# A minibinder for a *Papilio* odorant-binding protein

Target, general odorant-binding protein 2-like from *Papilio*: MDMGLLHWCLSCALAGLALTAAPAAATAEIMSHVTAHFGQTLEECREESGLTMDMMEAFAHYWSEDFGKATVQREFGCALICMSHKFSLLQDDVRLHHLNMDDYIRSFPNGELLSTKMVSMIHECERQYDSVEDDCDRIVDVSLCFRSAAQREGIAPNLAMVEAALEQYT

Starting binder, 71 residues: NPLTLEEKKQKLIKLQKSLVELQDYLKKAEKALAKNNTKAAREKVKWTELFIRIAKRKIAKLEAQIAAMEQ

Structure prediction before any mutation:
Amino acid sequence: MDMGLLHWCLSCALAGLALTAAPAAATAEIMSHVTAHFGQTLEECREESGLTMDMMEAFAHYWSEDFGKATVQREFGCALICMSHKFSLLQDDVRLHHLNMDDYIRSFPNGELLSTKMVSMIHECERQYDSVEDDCDRIVDVSLCFRSAAQREGIAPNLAMVEAALEQYT
Amino acid sequence: NPLTLEEKKQKLIKLQKSLVELQDYLKKAEKALAKNNTKAAREKVKWTELFIRIAKRKIAKLEAQIAAMEQ
């Protein structure tokens, strides 16, 4: 199968949905690809962040129904910081770099359908947890807040979508 | 600024170490699965195998980049 042709066909289908409406399912598809691509940096960040192998499996279940504060530790936030640096997604104060995040999301096929909403949701969560001084602990809280917001908006991918996206990009 | 040759070589060493650790973890996960075939044990093997495939692909790509730079 020609992977380039498959990507072209998927991009055309998503663009067609954007012209008529941007349903939550199409946006969740884009989020699954962002999750998979971003997640490829996890192994490079494992040692630096202090993640154990058991904690790494938690990343695979990020979008699962029972994922929450009890399933992650401070090292999860430290890993997200390390991974975010690979794409220049954070400012010096360890808050979201809005322009770079917008650019990153828009680099995915039809990413414009997700970009503004994702940046806005993360920013709103950052305001909520601004008083948490430890960067790793704050990033855990911001990430869980974002995850919950994406689920409420119906744009959270399910585990099968992320698994499929990971297989495609490996 | 793209990574230098030396930076790529250091990244390769870290990835190779990580691959060995993943392979050791897979052996433990497979032993646990053989002992008690639960959904959790099957998931652990499945995800560990996926992480190994990702690491191997990254290592191969980085090796090719290093070889090209050493011409």
């Amino acid at each position: 199968m020609d992977m380039g042709l498959l990507h072209w066909c998927l991009s055309c289908a998503l663009a067609g949905l954007a012209l008529t409406a941007a349903p939550a399912a199409a946006t969740a598809e884009i989020m699954s690809h962002v999750t998979a691509h971003f997640g490829q940096t996890l192994e490079e960040c494992r040692e630096e962040s202090g993640l154990t192998m058991d904690m790494m499996e938690a990343f695979a279940h990020y979008w699962s129904e029972d994922f929450g504060k009890a399933t992650v530790q401070r090292e999860f936030g430290c890993a997200l910081i390390c991974m975010s640096h690979k794409f220049s997604l954070l400012q010096d104060d360890v808050r979201l770099h809005h322009l770079n995040m917008d650019d990153y999301i828009r680099s995915f096929p039809n990413g414009e359908l997700l970009s503004t909403k994702m940046v806005s949701m993360i920013h709103e969560c950052e305001r909520q947890y601004d008083s948490v001084e430890d960067d790793c602990d704050r990033i855990v809280d911001v990430s869980l807040c974002f995850r919950s917001a994406a689920q409420r908006e119906g744009i959270a991918p399910n585990l099968a979508m992320v698994e499929a996206a990971l297989e495609q990009y490996t | 600024n793209p990574l230098t040759l030396e930076e790529k070589k250091q990244k390769l060493i870290k990835l190779q170490k990580s691959l060995v650790e993943l392979q050791d973890y897979l052996k433990k996960a497979e032993k646990a699965l053989a002992k008690n075939n639960t959904k959790a044990a099957r998931e652990k093997v499945k995800w560990t195998e996926l992480f190994i495939r990702i690491a191997k692909r990254k290592i191969a790509k980085l090796e090719a980049q290093i070889a090209a730079m050493e011409q």

The site was a largely helical surface with hydrophobic patches among acidic side chains. The binder's first helix lay along target E43, R46 and M53, while its second covered target M56, A60 and L166 and offered basic residues to the surrounding carboxylates. Nothing was measured in a laboratory: structures were predicted, and each effect was judged by computation.

## L50→F

With L50→F in the binder, predicted binding stayed about the same. Leucine had rested on target L166 and E167; phenylalanine met target Q40, L166 and Y169 in a shifted pose. Binder E43 gained contacts with target H61 and L159, but binder K11, K44 and K46 lost salt bridges, perhaps an even trade. Leucine was retained.

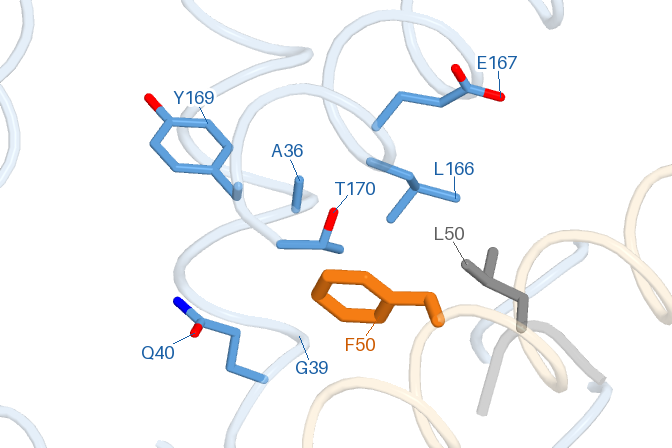
L50→F near target Q40, L166, E167 and Y169, with the old side chain gray, the new one orange and target residues blue. Only one of the repeated predictions is pictured each time, with dashes for its possible hydrogen bonds; the text follows the consensus of the predictions, so the two can differ.

## K46→S, I54→S and K58→S

These mutations appeared to leave predicted affinity far lower, and no reliable pose emerged. Binder K46 and K58 had paired with target E163 and E44, while I54 had covered target L166 and T170. Serine supplies neither charge nor much hydrophobic surface, though the individual losses could not be separated.

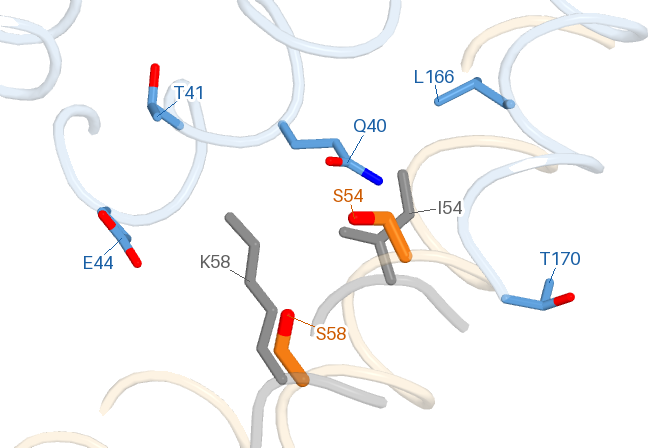
I54→S and K58→S near target Q40, E44, L166 and T170.

## S18→A, Y25→E and L50→K

Engineered into the starting design, these mutations greatly loosened predicted binding and left the pose uncertain. Alanine removed the hydroxyl of binder S18, which had hydrogen-bonded to target E43 and R46. Glutamate replaced a ring lying on target M53 and risked repelling target D54, while lysine brought charge toward hydrophobic target L166. Any of these could have contributed.

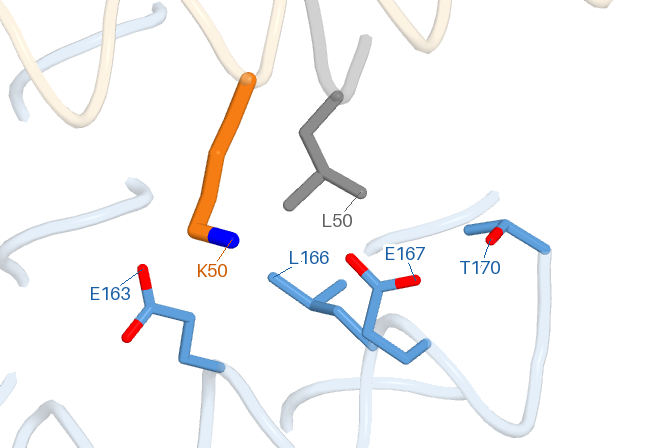
L50→K near target E163, L166, E167 and T170.

## I54→G

Set against the starting design, I54→G roughly matched it in predicted binding. Isoleucine had contacted target L166 and T170; glycine only grazed the latter, and binder K44 gained contact with target E57. The isoleucine side chain therefore seemed dispensable here, although the mutation was not kept.

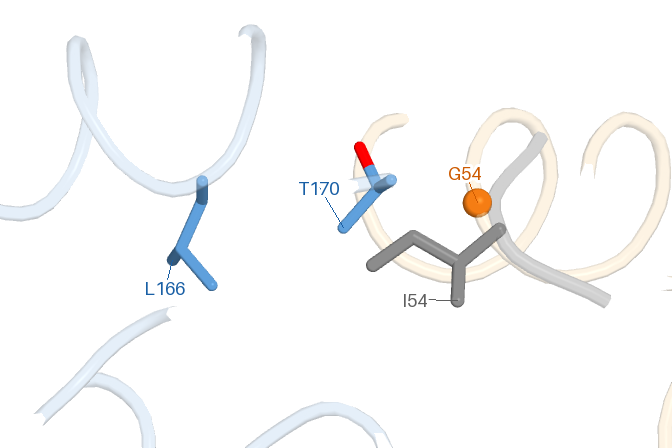
I54→G beside target L166 and T170.

## E21→N

When E21→N was made, predicted binding went down, and the binder could not be placed with confidence. Glutamate had formed a salt bridge with target R46. Asparagine is shorter and neutral, so the result suggested that this charge pair helped to locate the first helix.

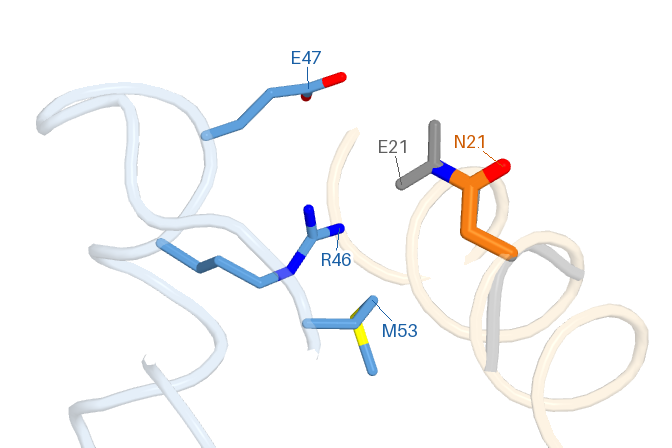
E21→N near target R46, E47 and M53.

## S18→N, L22→N and I54→E

This combination seemed to leave modelled affinity much lower, with no dependable pose. Binder S18 had hydrogen-bonded to target E43 and R46, L22 had leaned on target M53, and I54 on target L166 and T170. Since glycine had been tolerated at binder position 54, the added charge or the changes in the first helix were likelier causes than the missing isoleucine.

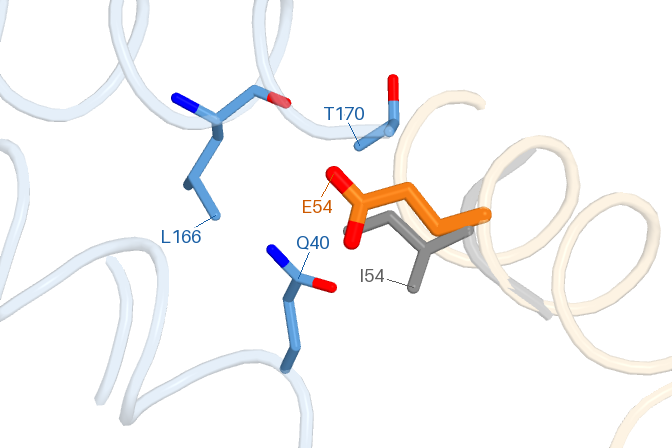
I54→E near target Q40, L166 and T170, with the variant laid onto the earlier design's pose.

## W47→T

Introduced into the starting design, W47→T tightened predicted binding. Tryptophan had spanned target A60, L159, E163 and L166; threonine sat against target E57 and hydrogen-bonded to target H61. Binder Y25 and K44 also reached target E57, and binder E43 met target L159, although binder K11 and K44 lost salt bridges. Removing the bulky indole may have let the helices settle more favorably. This variant became the best design so far.

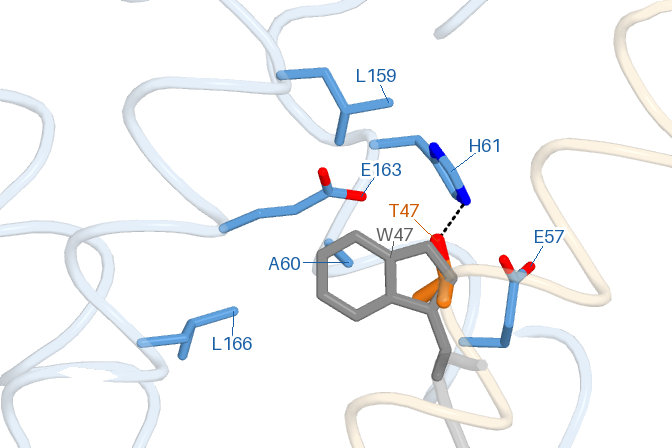
W47→T among target E57, A60, H61, L159, E163 and L166.

## E43→D

Compared with the best design so far, E43→D stood about level in predicted binding. Binder E43 had rested on target L159; the shorter aspartate only brushed target E57, H61 and L159, while binder L22 gained contact with target M56. The glutamate's reach apparently mattered little, and the mutation was not carried forward.

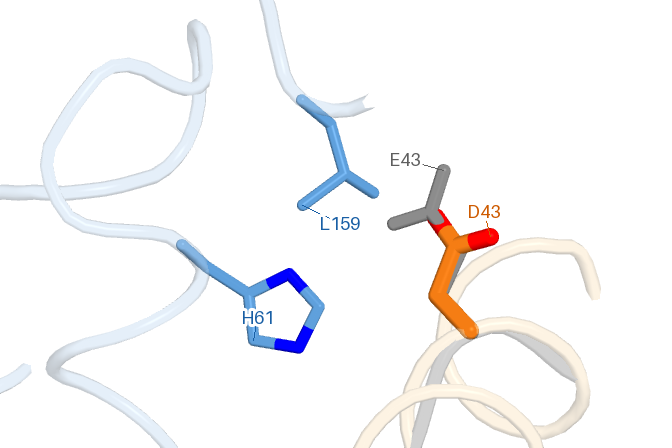
Binder E43→D near target H61 and L159.

## R53→E

With R53→E, predicted binding fell. Arginine had formed a salt bridge with target E167, whereas glutamate found no lasting partner. Binder R57 also lost its bridge to that residue, and binder L50 its contact with target L166. Charge reversal plausibly cost the second helix some of its hold in this background, and arginine stayed.

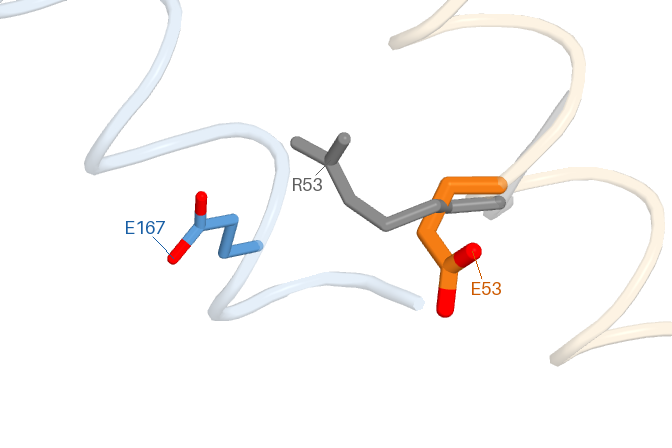
R53→E beside target E167.

## E21→K, F51→L and R57→M

Together, these mutations appeared to lower computed affinity. Binder K21 touched target M53 but placed a positive charge near target R46, where a salt bridge had been. Phenylalanine had lain on target M56 and A60, while leucine merely skimmed target M56 and E57. Methionine contacted target T170 but could not replace arginine's bridge to target E167. Both electrostatics and packing probably suffered.

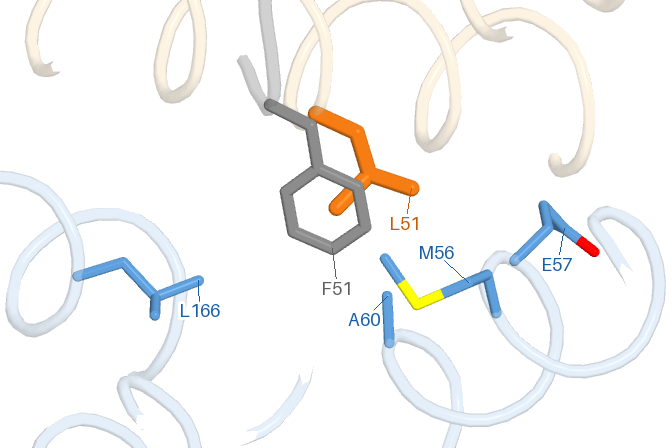
F51→L near target M56, E57, A60 and L166.

## L22→Q, F51→V and K61→E

Built into the best design so far, this set sharply weakened predicted binding and gave no trustworthy pose. Glutamine put a polar group where leucine had met target M53, and valine shortened the side chain that had covered target M56 and A60. Binder K61 had scarcely reached target T170, but reversing its charge near an acidic surface might also have mattered.

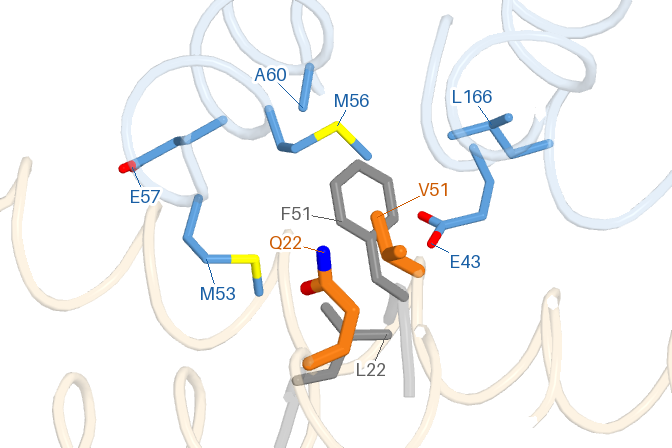
F51→V and L22→Q near target M53, M56, E57 and A60.

## Y25→F, F51→I and K58→Q

This set underperformed the best design so far in predicted binding. Phenylalanine kept tyrosine's packing against target M53, D54 and E57 but lost the hydrogen bond to target D54. Isoleucine held target M56 and exchanged target A60 for E57, while glutamine lost lysine's hydrogen bond to target Q40. Contacts elsewhere were both gained and lost, so no single cause stood out.

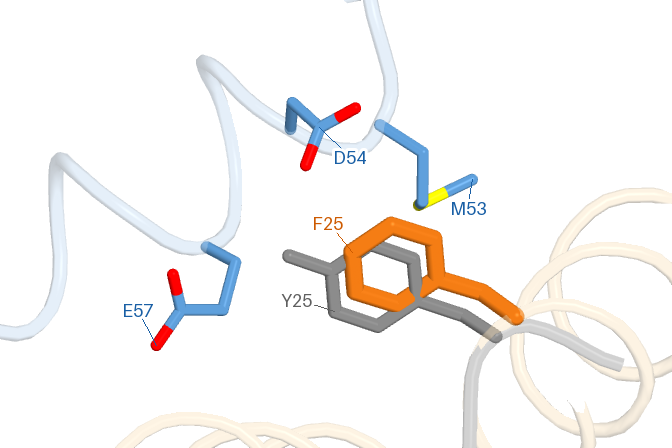
Y25→F beside target M53, D54 and E57.

## E21→D, L22→M and F51→M

When these mutations were made together, predicted binding went up. Aspartate preserved the salt bridge to target R46, binder M22 kept contact with target M53, and binder M51 lay on target M56 and E57 rather than M56 and A60. Binder K11 regained its bridge to target E44, and binder L15 met target E43. Flexible, unbranched methionines may have fitted this surface well, but no mutation was tested alone. All three were carried forward.

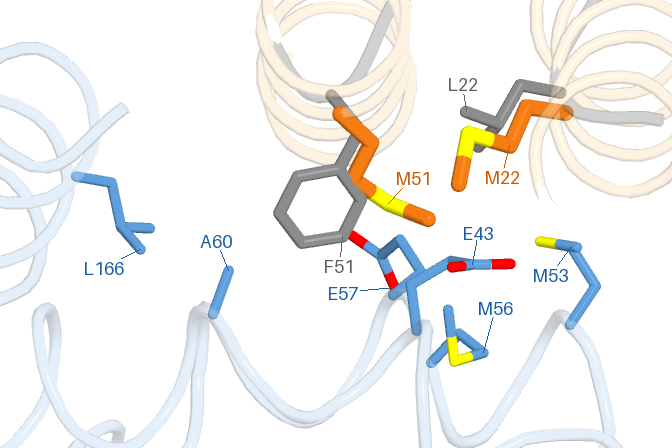
F51→M and L22→M near target E43, M53, M56, E57 and A60.

## Y25→F, T47→I and R53→E

This combination seemed to leave predicted affinity higher. Phenylalanine retained tyrosine's packing without its hydrogen bond. Isoleucine gave up threonine's bond to target H61, kept target E57 and A60, and reached target E163. Binder E53 rested on target T170, and both it and binder R57 lost their bridges to target E167. Meanwhile, binder K44 paired with target D54 and binder I54 met target Y169.

R53→E alone had been unfavorable, so the accompanying mutations or the altered background presumably offset its cost. This variant became the best design so far.

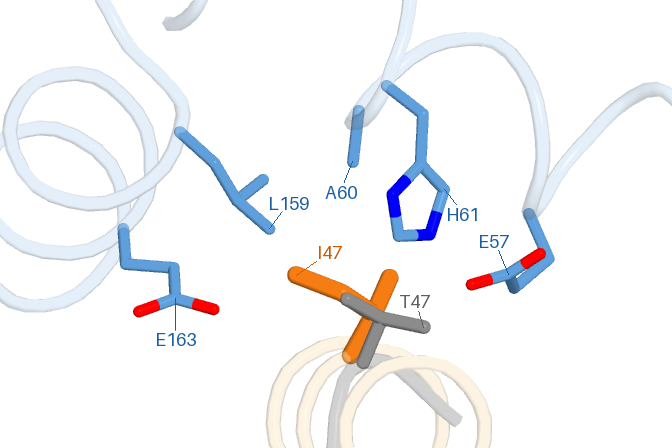
T47→I among target E57, A60, H61, L159 and E163.

## F25→H, K46→R and K58→A

Engineered into the best design so far, these mutations greatly loosened modelled binding and left the pose unresolved. Histidine made the ring that had faced target M53, D54 and E57 more polar. Arginine kept the charge but changed the shape of target E163's partner, and alanine removed the lysine that had hydrogen-bonded to target Q40. Their shares in the loss remained unknown.

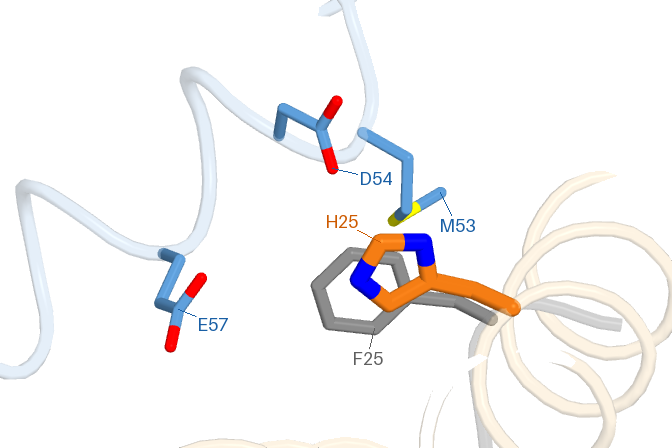
F25→H beside target M53, D54 and E57.

## The resulting design

The best design overall carried E21→D, L22→M, Y25→F, W47→I, F51→M and R53→E. It was predicted to bind far better than the starting design, and its interface was modelled with confidence.

Final binder: NPLTLEEKKQKLIKLQKSLVDMQDFLKKAEKALAKNNTKAAREKVKITELMIEIAKRKIAKLEAQIAAMEQ

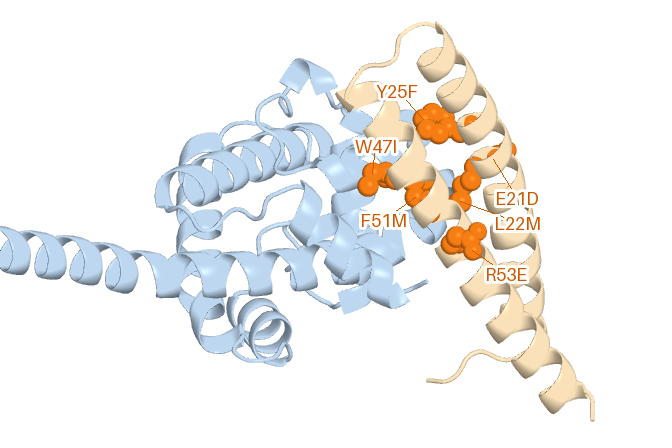
The final complex, with the target pale blue, the binder pale orange and side chains that differ from the start as orange spheres.

## What this target wants from a binder

On the binder's first helix, the predictions favored an acid at position 21 opposite target R46, a hydrophobic side chain at 22 against target M53, and phenylalanine or tyrosine at 25 over target M53, D54 and E57. On the second, they favored threonine or isoleucine over tryptophan at 47, and methionine at 51 against target M56. Binder S18, K46 and K58 supplied polar contacts to target E43 and R46, E163, and Q40 respectively, and every combination that replaced one of them fared worse. Of these preferences, only the acid at 21 and threonine at 47 rested on single mutations.

The predictions argued against neutral or positive residues at binder position 21 and, less directly, against polar residues at 22, glutamate or histidine at 25, and branched aliphatic residues at 51. Glutamate at 53 was costly alone and appeared in an improved design only alongside other changes. There was more freedom at binder positions 43, 50 and 54, where aspartate, phenylalanine and glycine respectively made little predicted difference.